# Fitting a nanobody to a DUF1573 protein

The target is a DUF1573 domain-containing protein from Desulfobacula sp., possibly just one domain of it. The binder is a 112-residue nanobody. All structures and binding effects here come from computation rather than measurement.

Target sequence: MKKKTIFYLIWVIVFSISSCYAQDWELIGEKSVVGKKKVTDIEINNQGTSYKKIRFGVKNTALTIRKIIAYSQDGQKYEIDSPSYIKKDEFSPSISFSEKGIKLIKVRLIYRTKRHVIVQLYGIKAST

Starting nanobody: EVQLVESGGGLVQAGGSLRLSCVASGITFSEHALAWYRQPPGNERDWVATISGGATSYADSVKGRFTVSRDNAKNTLYLQMNSLEPEDTATYYCWDYDSEIWGQGTLVTVSS

Predicted complex (target, then binder):
């Protein structure tokens, strides 16, 4: 057997393991928005659940995120001043909280877009 | 000038019902995330329920018994409390996540 065939099998196994980790992301909120408003709130479907990571996906067109405000059930706000550009059908960089997570109630986005964009919020649950 | 005022608390027997109200002045509740908290005597403040947009959520101890709602035209947040238990005895507070303002509280006492 050629050495290249063994490298392909190892590559497939590593890729499959990475796909299993991606299954931890769940859709926790969604909003359809337009360029004129520049600010929107995304409500969380599973309020009371703790999330240790979040990220955004976009559909229909691209989105520029200027600022993110995450609202925790305990009354804390988490302001993330980290601008990002998200192409259609791609994901933002993830935002990490503590391993215990936060009980997220909503996320406010300050954003720019050219057209209607569907913004999807994903989260990874913290361990129980 | 900005105020949240709770009302509707009182003494009620176990199994009874109460409806709490929180009226805002100097601010508008619409599009705000709002919550009810409670502080049992001698204990820390505990989260009870949240309403944000069309979504609601509840502490496990009150699910199925309590309902949070709001009337934006009246600038009012509500908590309907059914099947009350002595463990529900607390001062209930209104919280506005957006403005970061607490109400003054309304006392609920549930007797056995």
């Amino acid at each position: 057997m050629k050495k290249k065939t063994i490298f392909y099998l190892i590559w497939v196994i590593v890729f499959s393991i990475s796909s299993c980790y991606a299954q931890d992301w769940e859709l926790i909120g969604e909003k359809s928005v337009v360029g004129k408003k520049k600010v929107t709130d995304i409500e969380i479907n599973n309020q009371g659940t703790s999330y240790k990571k979040i990220r955004f996906g976009v559909k229909n067109t691209a989105l520029t995120i200027r600022k993110i405000i995450a609202y925790s059930q305990d009354g804390q706000k988490y302001e993330i001043d980290s601008p990002s550009y998200i192409k259609k059908d791609e994901f933002s960089p993830s935002i990490s909280f503590s391993e215990k997570g936060i009980k997220l109630i909503k996320v406010r986005l300050i954003y720019r877009t050219k057209r209607h964009v569907i913004v999807q919020l994903y989260g990874i649950k913290a361990s129980t | 000038e900005v105020q949240l005022v709770e009302s509707g608390g009182g003494l009620v027997q176990a199994g009874g019902s109460l409806r709490l109200s929180c009226v805002a002045s100097g601010i508008t509740f619409s599009e705000h995330a709002l919550a009810w908290y409670r502080q049992p005597p001698g204990n820390e403040r505990d989260w009870v329920a949240t309403i944000s947009g069309g979504a609601t959520s509840y502490a496990d101890s009150v699910k199925g018994r309590f309902t949070v709602s709001r009337d934006n035209a009246k600038n009012t947040l509500y908590l309907q409390m059914n099947s009350l238990e002595p463990e529900d005895t607390a001062t209930y507070y209104c919280w506005d996540y957006d403005s970061e303002i607490w109400g003054q509280g309304t006392l609920v006492t549930v007797s056995s």

Residues are numbered sequentially along each chain, not by an antibody scheme.

The starting nanobody meets the target with its three binding loops, the CDRs, and part of its framework. In CDR1, Ala33 rests against the target's Lys106. In CDR2, Thr50 touches the target's Ile105, and Ser57 hydrogen-bonds to its Gln47. Framework residues Tyr37 and Trp47 meet the target's loop residue Gln73.

In CDR3, Trp95 lies against the target's Gly75, and Tyr97 covers its Gln73, Gly75 and Ile105. Asp98 forms salt bridges with the target's Lys106 and Arg108, close to its like-charged Asp41, while Glu100 pairs with its Lys77.

Each candidate carries changes to the nanobody and is compared with the template, the best design up to that point.

## The loops around the target's Gln73 and Lys77

What happens with A33V/Y97M/E100D, spanning CDR1 and CDR3?

Prediction: The modelled interface deteriorates, and the starting design remains the template. The candidate has no reliable placement on the target, so its new contacts are unknown. Methionine gives up Tyr97's aromatic ring and hydroxyl, valine adds bulk near the target's Lys106, and aspartate shortens the reach toward its Lys77. Any of these could contribute.

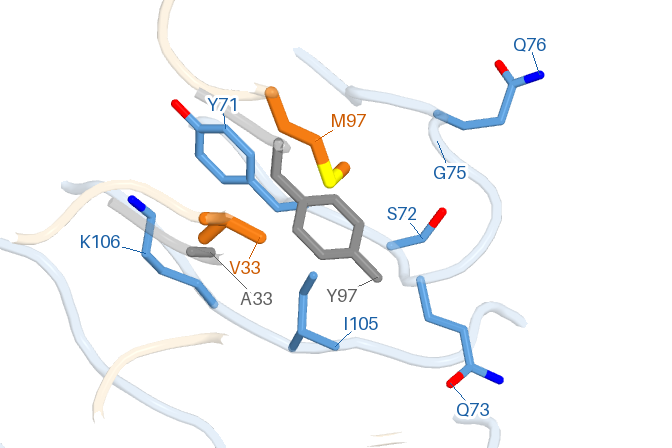
Y97M and A33V near the target's Gln73, Gly75, Ile105 and Lys106, with old side chains gray, new ones orange and target residues blue. Here and below, any dashes link polar atoms that lie close in one sampled model; the text counts only contacts that most of the models share.

And A33V/E100D, with Tyr97 left in place?

Prediction: This pair is expected to reduce affinity, so it is set aside. Again no dependable pose emerges, which shows that the setback does not require losing Tyr97. Glu100 both leans on the target's Lys77 and pairs with its charge. A shorter acid may do that less well in this setting, but its effect cannot be separated from the valine's.

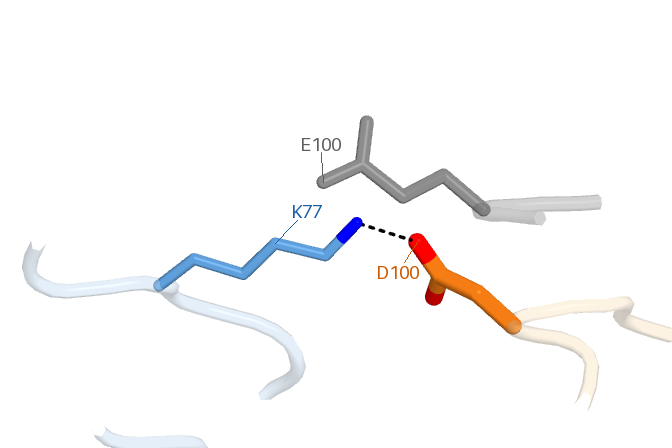
E100D beside the target's Lys77.

How does A33V/S57H/Y97M fare, with a change in each CDR?

Prediction: Predicted affinity increases, and this becomes the template. Val33 meets the target's Tyr71 instead of Lys106. His57 trades serine's hydrogen bond to the target's Gln47 for contact with Gln73 and Ile105. Met97 lies along the target's Tyr71, Gly75 and Gln76, and its backbone hydrogen-bonds to Lys77.

The neighbours adjust too. Tyr37 moves its hydrogen bond from the target's Gln73 backbone to Asp74, while Thr50 leaves Ile105 to bond with that Gln73 backbone. Flexible methionine may suit this stretch of strand, although the gain belongs to the three changes together.

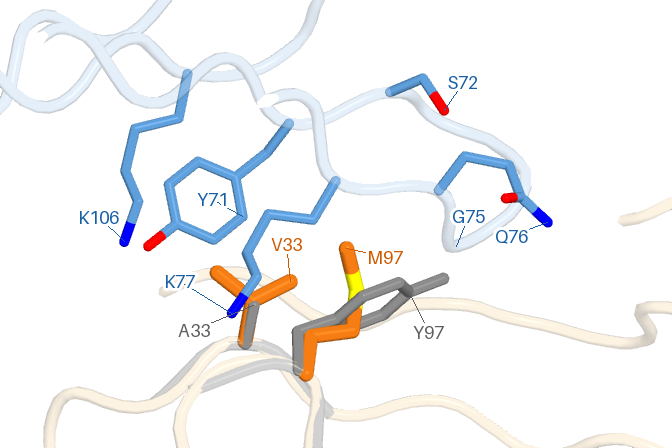
Y97M and A33V near the target's Tyr71, Gly75, Gln76 and Lys77, with the old binder laid onto the new pose.

## The strands bearing the target's Tyr71 and Arg108

What does V33P/D98S do to CDR1 and CDR3?

Prediction: Predicted affinity decreases sharply, and neither change is kept. In the template, Val33 and Asp98 both touch the target's Tyr71, and Asp98 also hydrogen-bonds to it and pairs with Arg108. Serine cannot supply that charge, while proline restricts the backbone and removes an amide hydrogen. Either could explain why the candidate finds no convincing pose.

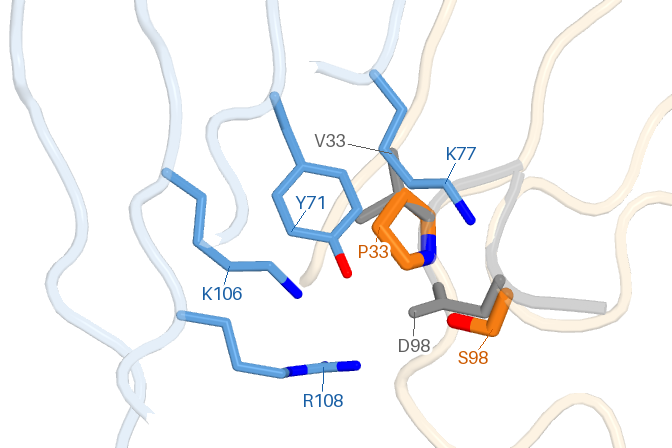
D98S and V33P near the target's Tyr71, Lys106 and Arg108, with the variant laid onto the template's pose.

What about V33G on its own?

Prediction: The effect is predicted to be strongly negative, so Val33 stays. Glycine removes the side chain that meets the target's Tyr71, and the complex can no longer be modelled with confidence. This single change shows that position 33 matters, probably because a small nonpolar group fills space and limits the flexibility of CDR1.

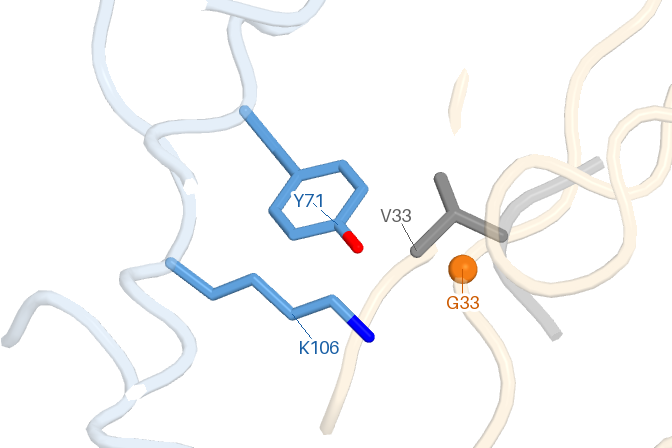
V33G near the target's Tyr71 and Lys106.

Where does V33Q/Y58S, in CDR1 and CDR2, lead?

Prediction: The pair is predicted to diminish binding greatly and is dropped. No trustworthy pose results. Glutamine puts a longer, polar chain where valine meets the target's Tyr71, which may be a poor fit. Tyr58 only grazes the target's Gln73, but its ring could support the nanobody's own structure, so both changes remain suspects.

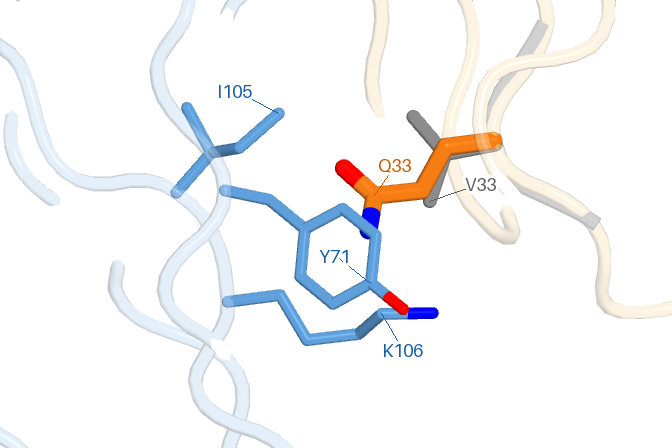
V33Q near the target's Tyr71, Ile105 and Lys106, with the variant laid onto the template's pose.

What follows from E31D/A55S in those same loops?

Prediction: These changes are expected to enhance affinity, and both enter the template. Glu31 only brushes the target's Lys106 and Arg108, whereas Asp31 forms a salt bridge with Arg108, despite coming near the negative Asp41. Ser55 lightly touches the target's Gln47, where alanine has no lasting contact. The salt bridge is a plausible source of the gain, though neither change is tested alone.

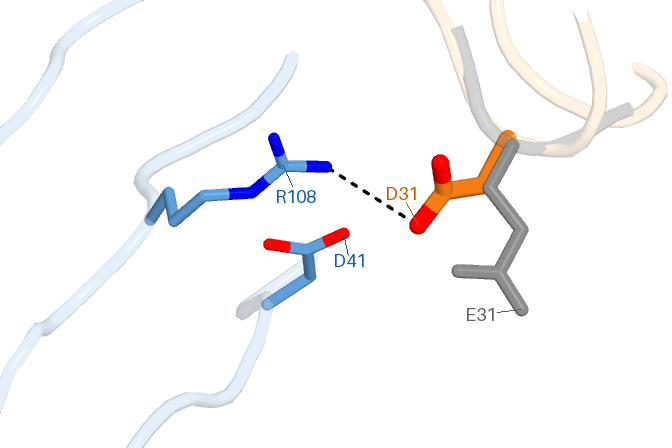
E31D near the target's Asp41 and Arg108.

## CDR2 and CDR3 along the target's Tyr71 to Lys77

What if H57S/M97Y restores two starting residues?

Prediction: The modelled interface deteriorates, leaving His57 and Met97 in the template. Here His57 hydrogen-bonds to the target's Gln47 and Gln73 and touches Ile105; serine replaces all that with a hydrogen bond to Glu43. Tyr97 still covers the target's Tyr71, Gly75 and Gln76 and bonds to the Ser72 backbone, but loses methionine's hold on Lys77.

The pose shifts, and both Tyr37 and Trp47 let go of the target's Asp74. Histidine and methionine appear to seat the nanobody better as a pair.

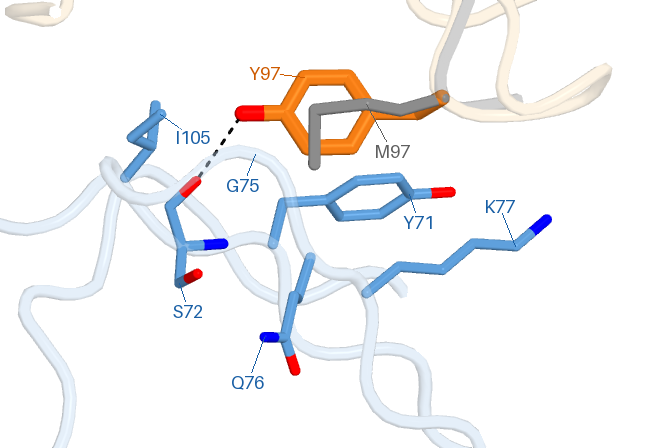
M97Y near the target's Tyr71, Ser72, Gly75, Gln76 and Lys77.

How do the aromatic residues of D31Y/T50W perform in CDR1 and CDR2?

Prediction: The predicted effect is heavily negative, and the template is unchanged. Tyrosine removes the charge that pairs Asp31 with the target's Arg108. Tryptophan puts a large ring where Thr50 hydrogen-bonds to the target's Gln73 backbone. Crowding there is plausible, but without a credible pose it remains an inference.

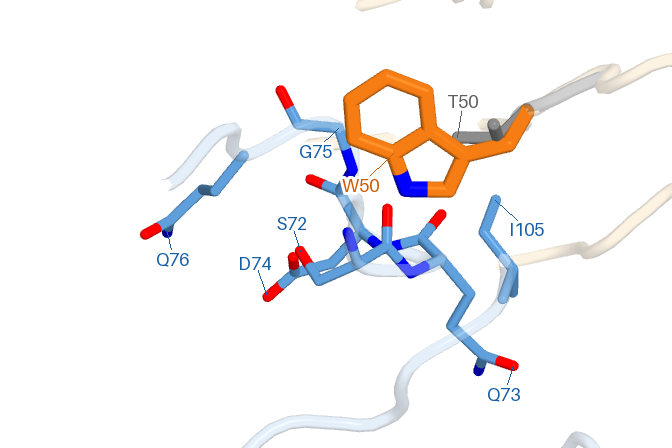
T50W beside the target's Gln73, Asp74 and Gly75, with the variant laid onto the template's pose.

What comes of M97L/D98Y, side by side in CDR3?

Prediction: A large drop in affinity is expected, so both are discarded. The candidate cannot be placed with any certainty. Leucine is nonpolar like methionine, but its branch may follow the target's Tyr71 to Lys77 stretch less easily. Tyrosine adds bulk and gives up Asp98's salt bridge to the target's Arg108.

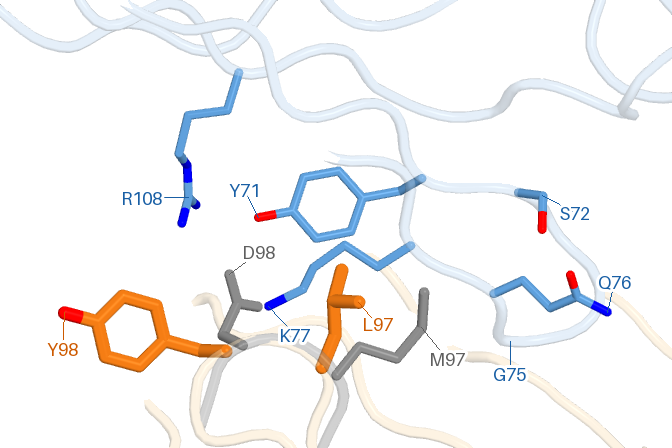
M97L and D98Y near the target's Tyr71, Lys77 and Arg108, with the variant laid onto the template's pose.

And D31E/T50Y, in CDR1 and CDR2?

Prediction: Predicted affinity decreases steeply, and the template stands. No reliable pose is found. Glu31 keeps its negative charge and is tolerated in earlier templates, so suspicion falls more on Tyr50. Its ring probably cannot reproduce threonine's close hydrogen bond to the target's Gln73 backbone, though the pairing leaves that unproven.

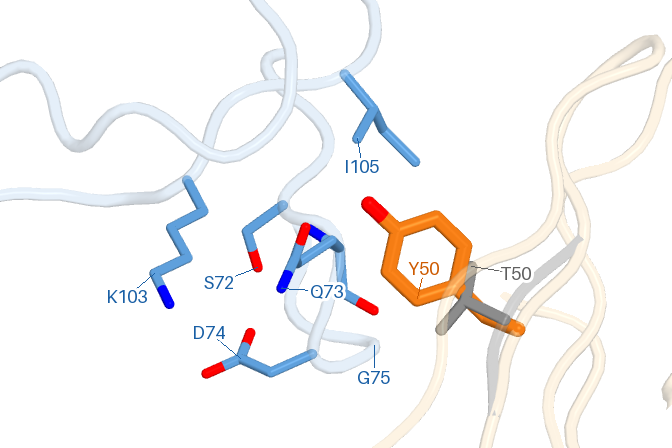
T50Y beside the target's Gln73, Asp74 and Gly75, with the variant laid onto the template's pose.

What is the effect of G53S/E100D, in CDR2 and CDR3?

Prediction: This combination is predicted to boost binding and becomes the template. Neither glycine nor serine at position 53 holds a steady contact with the target. Asp100 keeps the salt bridge to the target's Lys77 with less side-chain contact, and no longer sits near its Glu79, which may ease repulsion.

Elsewhere, Val33 gains contact with the target's Ile105 and Lys106, and Tyr37 switches its backbone partner from Asp74 to Gly75. Asp31 loses its salt bridge to the target's Arg108. Since E100D also appears in two unfavorable candidates, its value may depend on the surrounding residues.

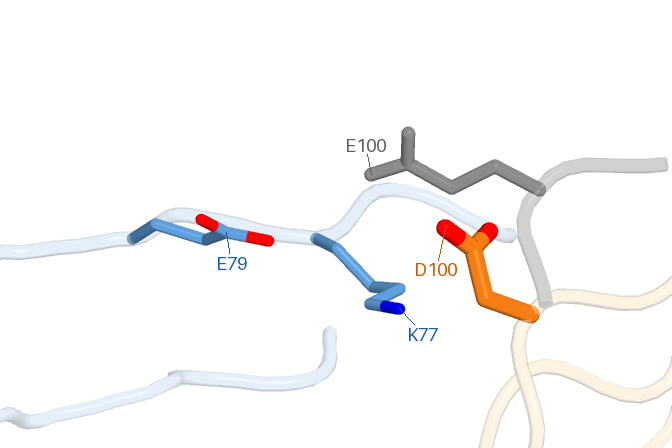
E100D near the target's Lys77 and Glu79.

## CDR1 and the target's Glu43 to Gln47 edge

Does L34M in CDR1 make a difference?

Prediction: Predicted affinity is essentially unchanged, and Leu34 is retained. Neither side chain makes lasting contact with the target, consistent with a neutral exchange of similar nonpolar residues. Ser55 loses a hydrogen bond it makes to the target's Gln47 in the template, with no evident cost.

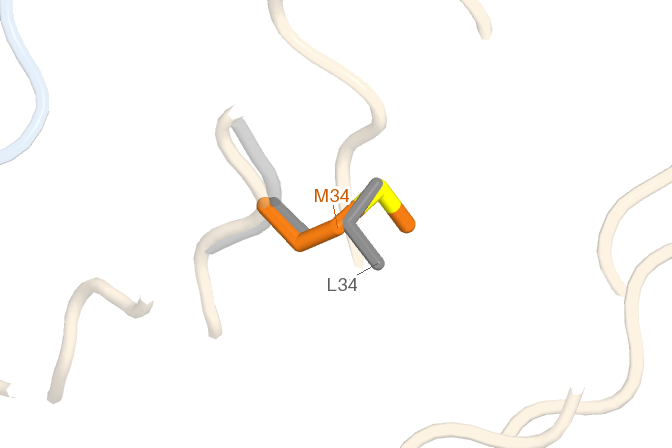
L34M, with no target residue close enough to be drawn.

How does T50H/S55L/D98Q play out across CDR2 and CDR3?

Prediction: The modelled interface deteriorates severely, and none of these is adopted. In the template, Thr50 bonds to the backbone of the target's Gln73 and Gly75, Ser55 bonds to its Gln47, and Asp98 pairs with its Lys106 and Arg108. The changes remove both hydroxyls and the charge at once, so the lack of a dependable pose cannot be assigned to any one.

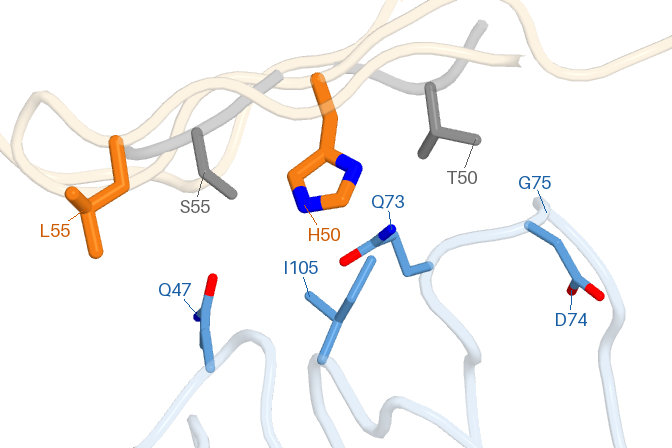
T50H and S55L near the target's Gln47, Gln73 and Gly75.

What about the smaller side chains of V33G/T50A?

Prediction: They are expected to reduce affinity substantially and are left behind. Glycine gives up Val33's contact with the target's Ile105 and Lys106, and alanine lacks Thr50's hydroxyl. No convincing pose remains. Because V33G alone is very costly in an earlier template, this says little about alanine itself.

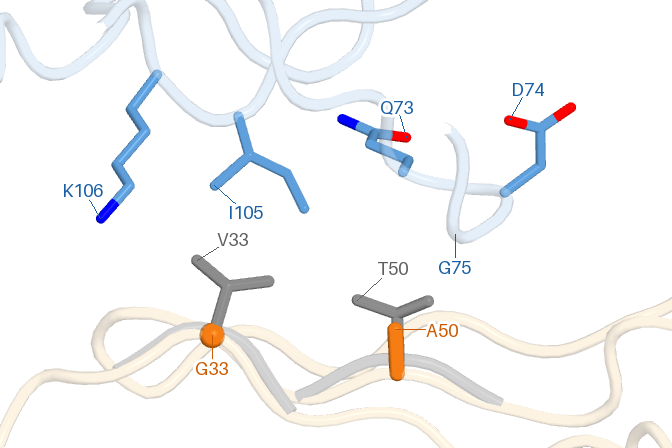
T50A and V33G near the target's Gln73, Gly75, Ile105 and Lys106, with the variant laid onto the template's pose.

What does the single change G54R do in CDR2?

Prediction: The predicted effect is positive, and Arg54 joins the template. Glycine has no steady contact here, whereas arginine forms a salt bridge with the target's Glu43. Its long, positively charged side chain appears to extend the interface to an otherwise unused acid. With nothing else altered, the gain belongs to this change.

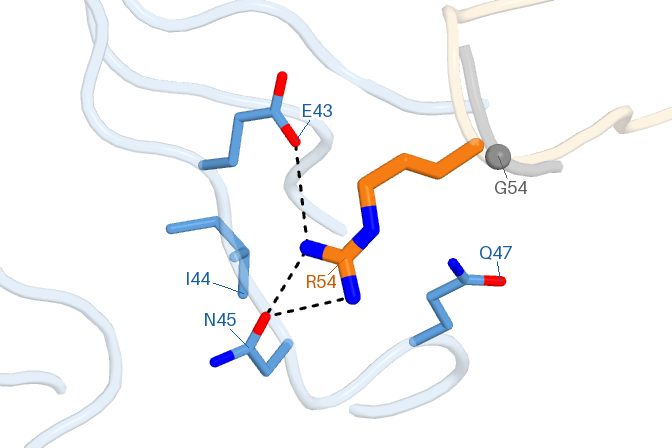
G54R near the target's Glu43, Asn45 and Gln47.

How does S55T/D98N fare in CDR2 and CDR3?

Prediction: It is predicted to diminish binding drastically, so the template holds. The candidate yields no reliable pose. Ser55 only skims the target's Gln47, and threonine keeps its hydroxyl. Asparagine resembles Asp98 in shape but cannot form its salt bridges with the target's Lys106 and Arg108. The lost charge is the likelier cause, although it is not isolated.

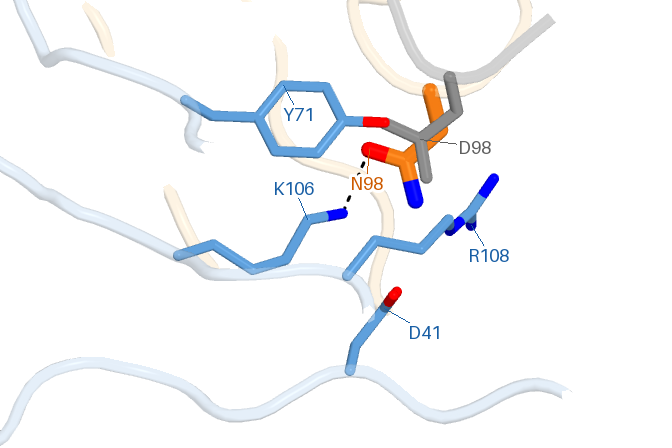
D98N near the target's Asp41, Lys106 and Arg108.

## What this target wants from a binder

The best design carries E31D/A33V/G53S/G54R/A55S/S57H/Y97M/E100D. Its interface is modelled with confidence, and its predicted binding is far better than that of the start.

Final nanobody: EVQLVESGGGLVQAGGSLRLSCVASGITFSDHVLAWYRQPPGNERDWVATISSRSTHYADSVKGRFTVSRDNAKNTLYLQMNSLEPEDTATYYCWDMDSDIWGQGTLVTVSS

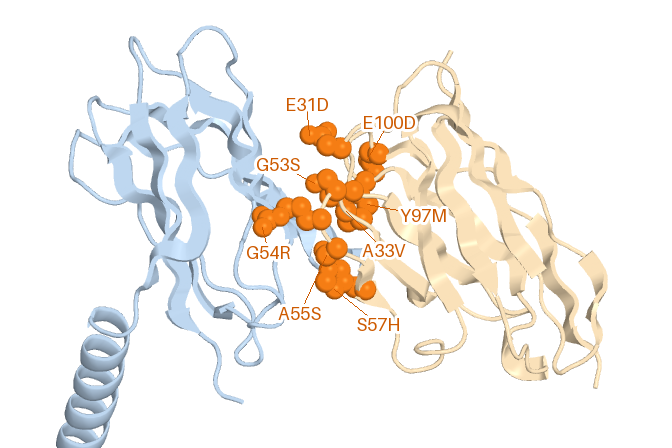
The final complex, with the target pale blue, the binder pale orange and side chains that differ from the start as orange spheres.

The predictions favor a close fit around the target's Tyr71 to Lys77 stretch. Thr50 offers a compact hydrogen-bonding side chain to the Gln73 and Gly75 backbone, His57 holds Gln73, and flexible Met97 follows the strand. Tyr37, Trp47 and Trp95 surround this segment with aromatic groups, though they are never varied. Nearby, small nonpolar Val33 meets the target's Ile105 and Lys106.

They also favor complementary charges: Asp98 for the target's Lys106 and Arg108, an acid at position 100 for its Lys77, and Arg54 for its Glu43.

The clearest thing to avoid is glycine at position 33, and candidates with proline or glutamine there also score poorly in the modelling. Every candidate that replaces Thr50 or neutralizes Asp98 is predicted to bind far worse, though always alongside other changes. The cautious choice is to keep both and seek new contacts at the edge of the interface, as Arg54 does.